The starting design is a nanobody of 123 residues, and it has no settled way of sitting on its target, a DUF6876 domain-containing protein from Arsenicibacter rosenii: the modelling cannot place it reliably. All the structures and binding effects here are computed, and none is measured.

The target's sequence is: MTPAEKADHLTKELRRFTGTVTWFRHILFPKYLYTEGVRFLAEEAEAYWLIEMIFAFQTKPVIRNAGYFQAWDLIVHDNKTATLTCENGNCDLVFTHHLTFTDFPLPKVKMFFIHDTLLLTSEY

The starting nanobody's sequence is: QVQLVESGGGLAKPGGSLRLSCVATGTFFYSRPKGWYRQAPGKDRELVAEIRSSGRTNYADSVKGRFTISRDDAKNAVYLQMSDLKSEDTAVYYCNIPRPRVRDDPNEPWDYWGQGTRVTVSS

Co-folded model of the target and the binder:
């Protein structure tokens, strides 16, 4: 299976998560929750670092002031660098973080952080 | 910056047990996988056990069923419980934080190694 085929497979599997009945708590960030879809993404992409990074950024004033709805977008570039961005509920870009390397298997992924809970856009 | 401090090595008899500990003296922005390697005299360094941030473990075939790796992220620690020790387990054991899945600081090393703790299994 090529990298592109693996990315397509993961993308299709992620679409199956249209809601959640179980929420998970990260041991290092106990006040925040994530959904079944986000856990699946973190396990299949070996990307618990992405959950942790988004939770860690919640201490930044610019993130705290974004309101109750945050849209987080990870874009992986061809050179294996990446950009993680946060938009508020009005689609204003409020935060950008650059990664010098990632082996994340998808070219992009978008998630919402709503009322201290991280979820896939398909679960909204 | 980050340093790994191993402890728990020593002399054991065949069939005995030892518990290795490794504590990192700094913090990472995000959880890292951690592992144990060993190097016997005259041999190449080999993987013994690895534990991912998720808790998933991987063991060398030679130690499966005898060794158990665990982690405590609150203490920034990783442990190796060694049971049913054999003479072929004699080696220097190294704590390792392997090459990361993500990197955001270009000045951070790609991986981290401890200085090692000696384990000797002899009758």
């Amino acid at each position: 299976m090529t990298p592109a085929e693996k990315a397509d497979h993961l993308t299709k599997e992620l679409r199956r998560f249209t809601g959640t009945v179980t929420w998970f708590r990260h041991i290092l960030f106990p006040k925040y929750l994530y959904t079944e879809g986000v856990r699946f993404l973190a396990e299949e992409a070996e990307a618990y670092w992405l959950i942790e990074m988004i939770f860690a950024f919640q201490t930044k004033p610019v993130i705290r002031n974004a309101g109750y709805f945050q849209a987080w977008d990870l874009i992986v570039h061809d050179n294996k660098t990446a950009t993680l961005t946060c938009e508020n509920g009005n689609c204003d870009l409020v935060f950008t973080h650059h990664l010098t390397f990632t082996d994340f298997p998808l070219p992009k992924v978008k998630m919402f952080f709503i009322h201290d809970t991280l979820l896939l856009t398909s679960e909204y | 910056q980050v340093q790994l401090v191993e402890s728990g090595g020593g002399l054991a008899k065949p069939g005995g047990s030892l518990r290795l500990s490794c504590v990192a003296t700094g913090t990472f922005f995000y959880s890292r996988p951690k592992g144990w390697y060993r190097q016997a005299p005259g041999k190449d360094r080999e993987l013994v056990a690895e534990i991912r941030s998720s808790g998933r473990t991987n063991y060398a075939d030679s130690v499966k069923g005898r060794f158990t790796i665990s982690r405590d992220d609150a203490k920034n620690a990783v442990y190796l419980q060694m049971s049913d020790l054999k003479s072929e387990d004699t080696a220097v054991y190294y704590c390792n934080i392997p090459r990361p899945r993500v990197r955001d600081d270009p000045n951070e090393p790609w991986d981290y190694w401890g200085q090692g703790t000696r384990v000797t299994v002899s009758s």

Residues are numbered sequentially along each chain, not by an antibody scheme. Every replacement is made in the binder, whose variable loops are CDR1, CDR2 and CDR3. Each variant is built on the running best and compared with it, beginning with the starting design.

What happens when CDR3 takes on bulkier side chains, with V102I and D104Y? The variant ranks worse. Isoleucine adds a carbon and tyrosine trades a negative charge for an aromatic ring, but neither version has a dependable position on the target, so no contact explains the result.

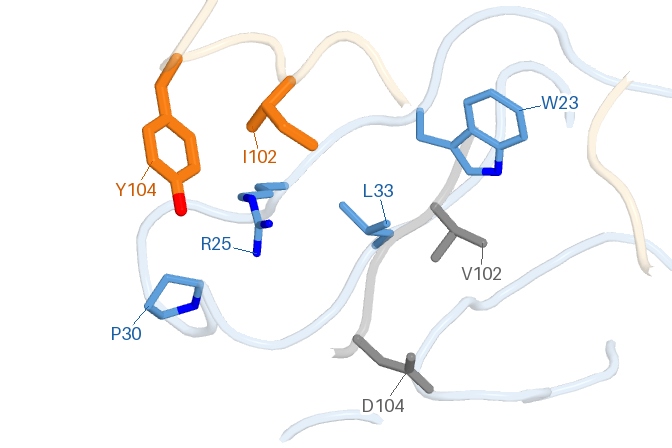
V102I and D104Y are shown with the old binder laid onto the new pose, old side chains in gray, new ones in orange, and target W23, R25, P30 and L33 in blue. In every panel, a dashed line is a polar contact in that particular model; the description keeps to bonds found in a majority of the models.

How about resizing the aromatic rings, with Y30W in CDR1 and W110F in CDR3? Predicted affinity decreases. One side chain grows while the other shrinks, and with the binder still unplaced, we cannot say which change matters.

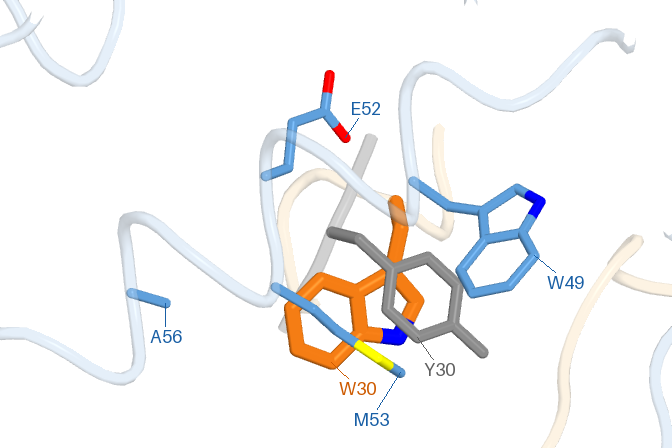
Y30W is shown with target W49, E52, M53 and A56.

And if W110F is paired with E108D, also in CDR3? This too ranks worse than the start. Both replacements keep their chemical class while losing size, and the binder's placement stays uncertain.

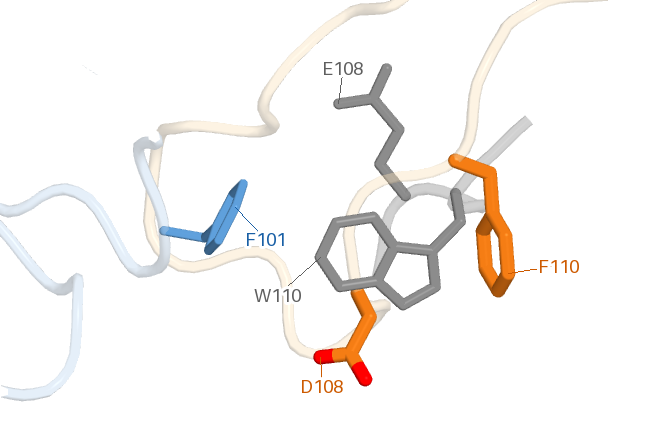
W110F and E108D appear with target F101.

What comes of V102E with D104F, which makes the acidic and hydrophobic positions in this part of CDR3 trade places? Predicted affinity goes down. The net charge is unchanged, and no trustworthy interface emerges to show why the new order fares worse.

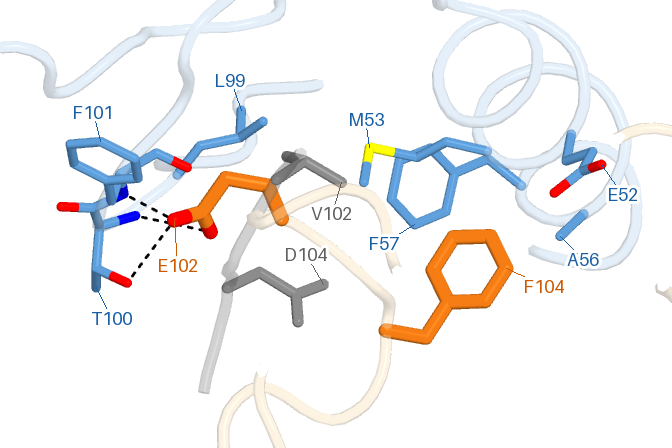
V102E and D104F are drawn among target residues including M53, F57, L99 and F101.

How does the binder respond to S54T in CDR2 together with R103Y in CDR3? It ranks worse. Threonine keeps the hydroxyl and adds a methyl group, while tyrosine puts a ring in place of a flexible positive side chain. Their partners on the target remain unresolved.

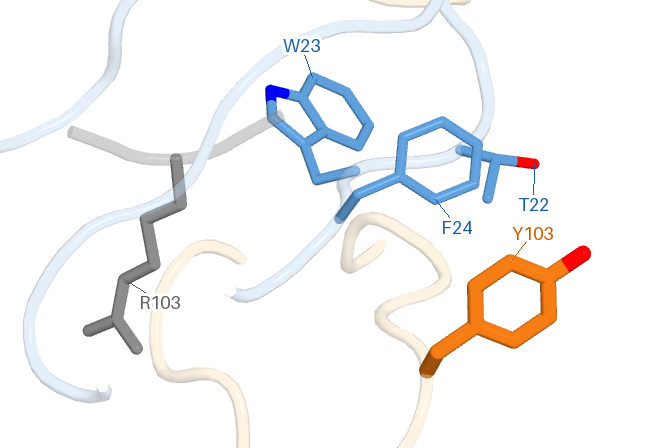
R103Y is shown with target T22, W23 and F24, the old binder laid onto the new pose.

Suppose two CDR3 arginines become short, branched residues, through R101T and R103V: what then? Expected affinity decreases. The loop sheds positive charge and bulk, yet the binder still finds no definite site.

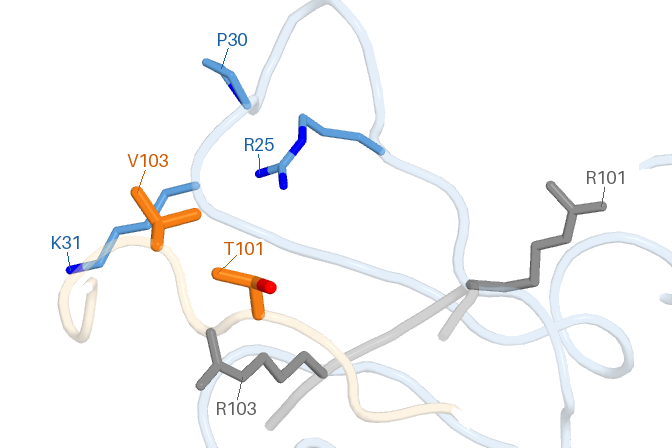
R101T and R103V appear with target R25, P30 and K31, the old binder overlaid on the new pose.

What if CDR3 becomes more positive instead, through D104N and D105K? The variant ranks below the start. One acid is neutralized and the other reversed in charge, but the modelled arrangement is too uncertain to supply a reason.

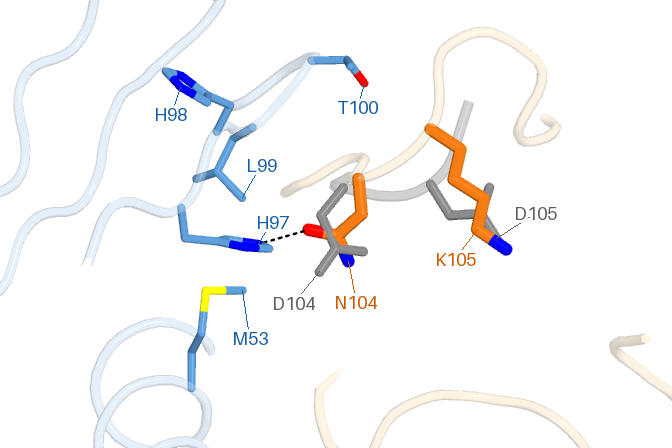
D104N and D105K are shown with target M53, H97, H98, L99 and T100.

Where does R52Y in CDR2, combined with R101K in CDR3, leave us? Predicted affinity is lower. Position 52 exchanges its charge for a ring and position 101 stays long and positive, again with no reliable contacts to read.

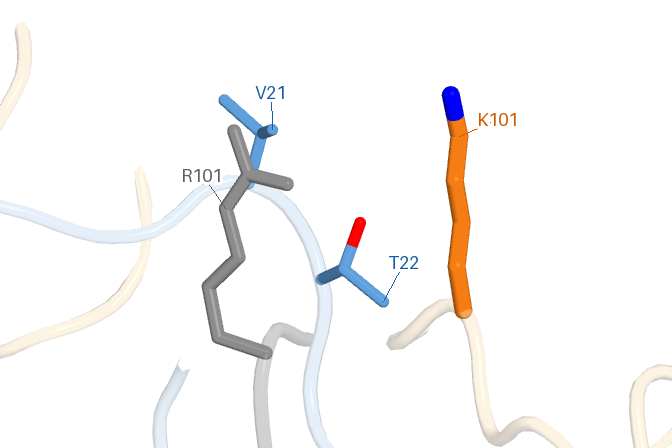
R101K is drawn with target V21 and T22, the old binder laid onto the new pose.

What does one extra carbon at each of two positions do, with S31T in CDR1 and V102I in CDR3? It makes the design rank worse. These conservative replacements leave the binding site undecided, and their separate effects are unknown.

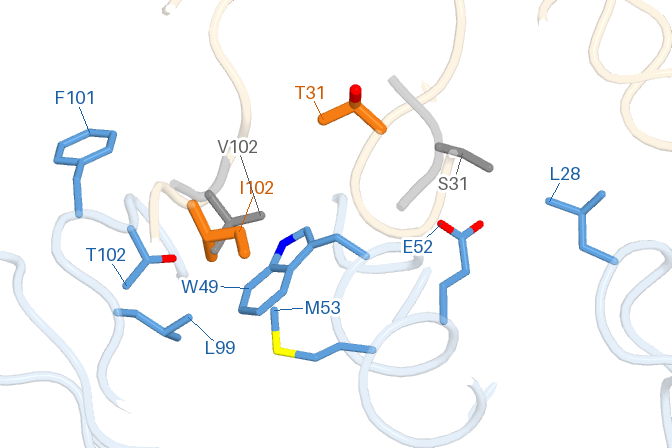
V102I and S31T appear among target residues including L28, W49, E52, M53 and L99.

How does R103L fare on its own? Predicted affinity decreases. Leucine makes this CDR3 position hydrophobic, but there is no well-defined complex in which to judge its fit. The starting design is still the running best.

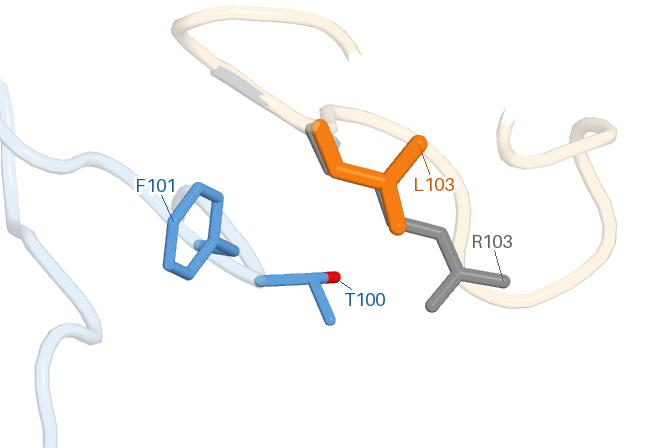
R103L is shown with target T100 and F101.

What follows from S53G in CDR2 together with R101N in CDR3? The variant ranks far better and becomes the running best. The binder, previously unplaced, now has a defined position. Its N101 lies against target D103, a loop residue just past a strand. The backbone of N101 hydrogen bonds to target T102 and to the backbone of D103, and its side chain also hydrogen bonds to D103. Binder G53 only grazes target E46 and Y48.

A plausible reading is that the short, neutral amide can bond to the target's acid while letting the backbones come close. Glycine may help CDR2 fit, since it takes little room and allows unusual backbone angles. Because the replacements arrive together, neither can claim the gain alone.

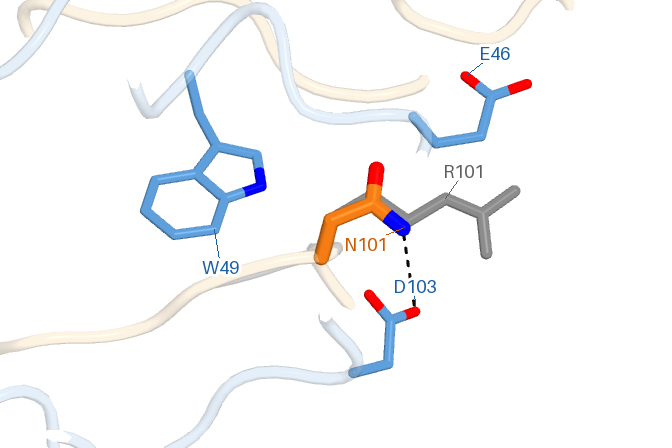
R101N is shown with target E46, W49 and D103.

What is the effect of P98G, which puts the most flexible residue in place of the most constrained near the base of CDR3? Predicted affinity increases, and the replacement is carried forward. Neither proline nor glycine keeps a lasting contact with the target here. Elsewhere, binder S31 comes to rest against target Y48, while binder P106 leaves target T100. The benefit is presumably indirect, perhaps through a loop that is freer to settle, though the contacts do not establish that.

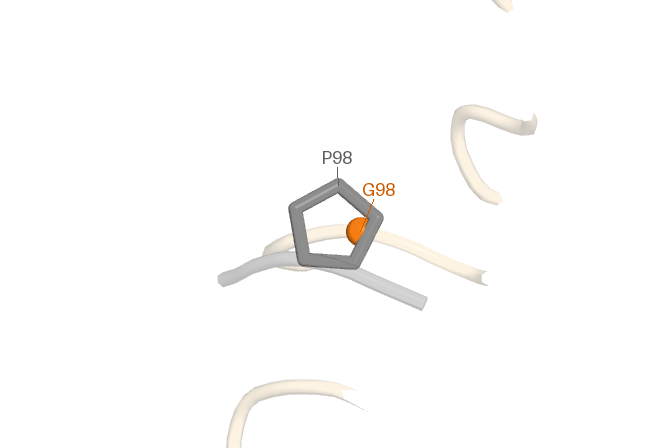
P98G is shown with no target residue close enough to be drawn.

What about glycine at two further positions, S54G in CDR2 and N101G in CDR3? The variant ranks worse, so the running best stands. Binder S54 lies against target E43 and hydrogen bonds to target E46 through backbone and side chain, whereas G54 merely brushes target Y48. G101 keeps the backbone bonds to target T102 and D103 but gives up the side-chain bond and packing with D103.

Other binder residues shift too. R56 now leans on target E43 but loses its bond to that residue's backbone and its salt bridge to target E46, and D104 no longer rests on target H97. Depriving the target's acids of polar partners is a likely cost, although we cannot divide it between the replacements.

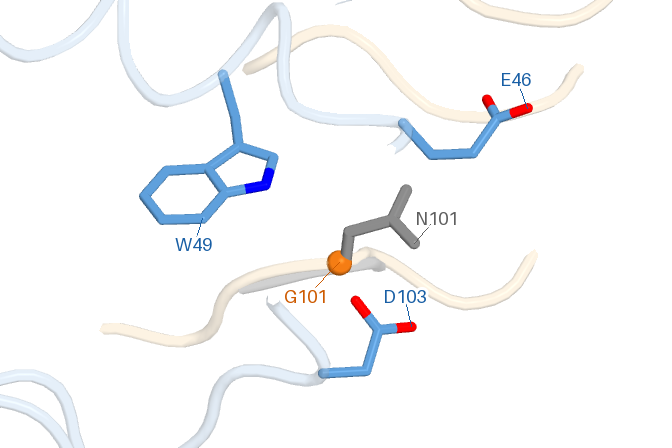
N101G appears with target E46, W49 and D103.

What does Y30L, an aliphatic side chain in place of a ring, do in CDR1? Predicted affinity is about unchanged, and the running best keeps its tyrosine. Either residue sits against target L28. Binder F28 gains contact with that same leucine, while binder S31 gains packing on target W49 and loses its backbone hydrogen bond to target E52. Leucine seems to supply enough hydrophobic surface in this setting, and the surrounding gains and losses may cancel.

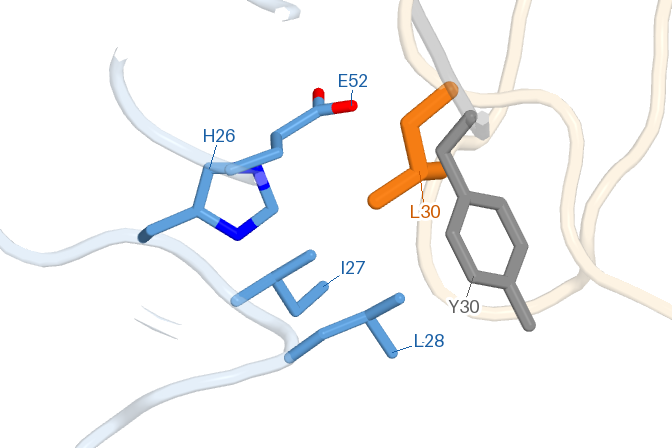
Y30L is drawn with target H26, I27, L28 and E52.

How does R103L do in the present design, joined in CDR3 by D105N? The pair ranks better and gives a new running best. Like the arginine before it, L103 pairs its backbone with those of target strand residues T100 and F101 and lies against F101. N105, like the aspartate, only skims target T100. The contact changes are elsewhere: binder Y30 moves from target L28 onto the helix residues W49 and M53, and binder F28 meets target F29. Packing is lost between binder S31 and target Y48, and between binder D104 and target H97.

Leucine may suit the phenylalanine ring because it offers a hydrophobic surface with no charge to shield from water. Yet R103L alone ranks worse in the starting design, so any benefit appears to depend on an established interface, on D105N, or on both.

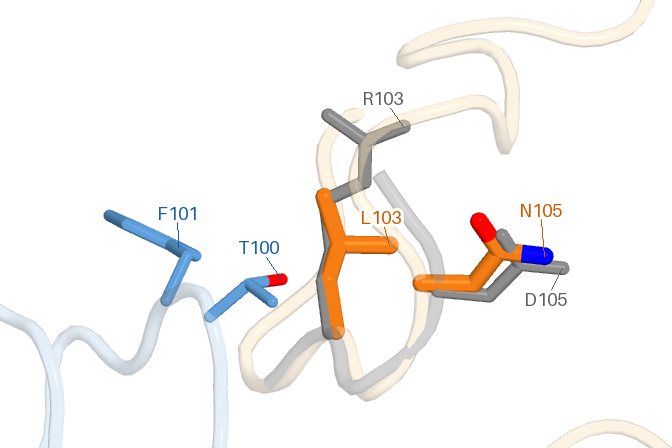
R103L and D105N are shown with target T100 and F101.

What happens with S54Y in CDR2 while L103R restores the arginine in CDR3? Predicted affinity decreases sharply, and neither replacement is kept. Y54 hydrogen bonds to target H26 and lies against target Y48, but the serine's contacts with target E43 and E46 are gone. R103 keeps the strand pairing and the packing on target F101. CDR1 rearranges: binder Y30 leaves target W49 and E52 for I27 and L28, binder F28 parts from target F29, and the binder's own F29 meets target E52.

Tyrosine is probably too large for the place serine fills beside the acids. Still, the returning arginine undoes part of the previous change and may share the blame.

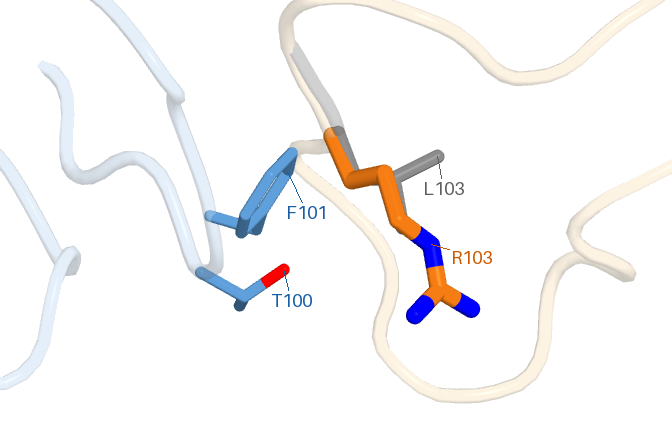
L103R appears with target T100 and F101.

And what does N101E do by itself, putting a longer, acidic side chain into CDR3? The variant ranks far worse, and the asparagine stays. E101 preserves the backbone bonds to target T102 and D103 and still lies against D103, but the side-chain hydrogen bond disappears, and its negative charge now presses close to target E46. Binder V102 gains contact with target T102, while binder F28 loses target F29. This single replacement shows that the side chain at 101 matters even with the backbone bonds intact, most likely here because an acid is repelled by its acidic neighbours.

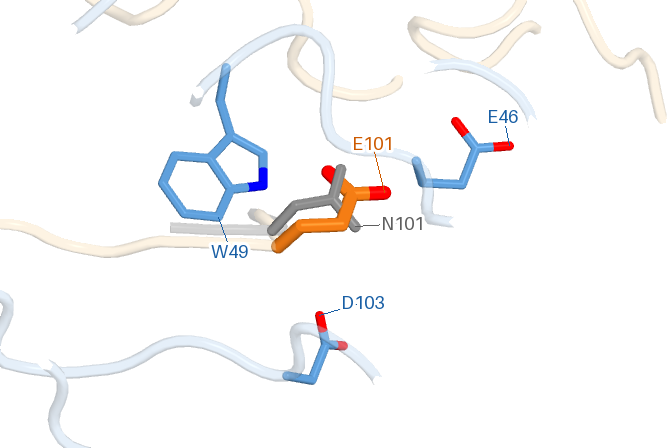
N101E is shown with target E46, W49 and D103.

The best design overall carries S53G, P98G, R101N, R103L and D105N. It ranks far better than the start, and its interface is predicted with confidence.

Its sequence is: QVQLVESGGGLAKPGGSLRLSCVATGTFFYSRPKGWYRQAPGKDRELVAEIRGSGRTNYADSVKGRFTISRDDAKNAVYLQMSDLKSEDTAVYYCNIGRPNVLDNPNEPWDYWGQGTRVTVSS

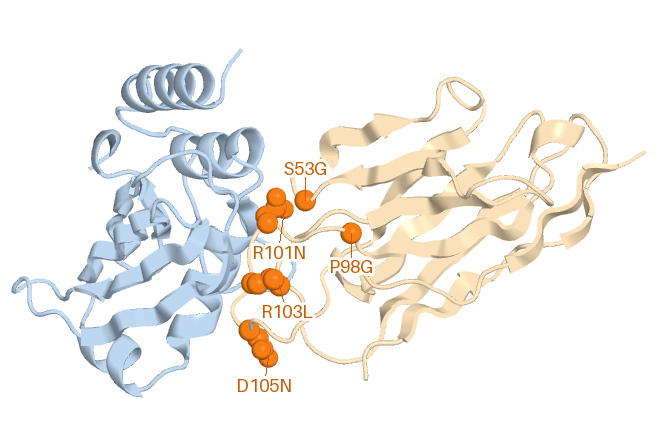
The whole final complex is shown with the target in pale blue, the binder in pale orange, and the side chains that differ from the start as orange spheres.

So what does this target want from a binder? The predictions favor a CDR3 whose backbone, at positions 101 and 103, pairs with the target from T100 to D103. At binder position 101 they favor asparagine, a compact, neutral hydrogen-bond donor. Hydrophobic side chains surround that pairing: binder V102 meets target W49, M53 and L99, binder L103 and W110 cover target F101, and binder P106 rests on target T100 in the final model. Binder D104 adds a hydrogen bond to target H97. Glycine is favored at binder position 98, while the support for G53, L103 and N105 comes only from paired replacements.

Facing the target's acidic E43, E44 and E46, the favored CDR2 offers positive charges and a small hydroxyl. Binder R52 forms a salt bridge with E46, R56 does so with E44 and E46, and S54 hydrogen bonds to E46. CDR1 supplies hydrophobic surface, with binder F28 on target F29 and binder Y30 on target W49, E52 and M53, while binder S31 hydrogen bonds to E52. Leucine does about as well as tyrosine at position 30 in the one setting tried.

The predictions argue most clearly against an acid at binder position 101. With less certainty, since those changes come in pairs, they also argue against stripping positions 54 and 101 to glycine, and against a bulky ring at 54 together with arginine at 103.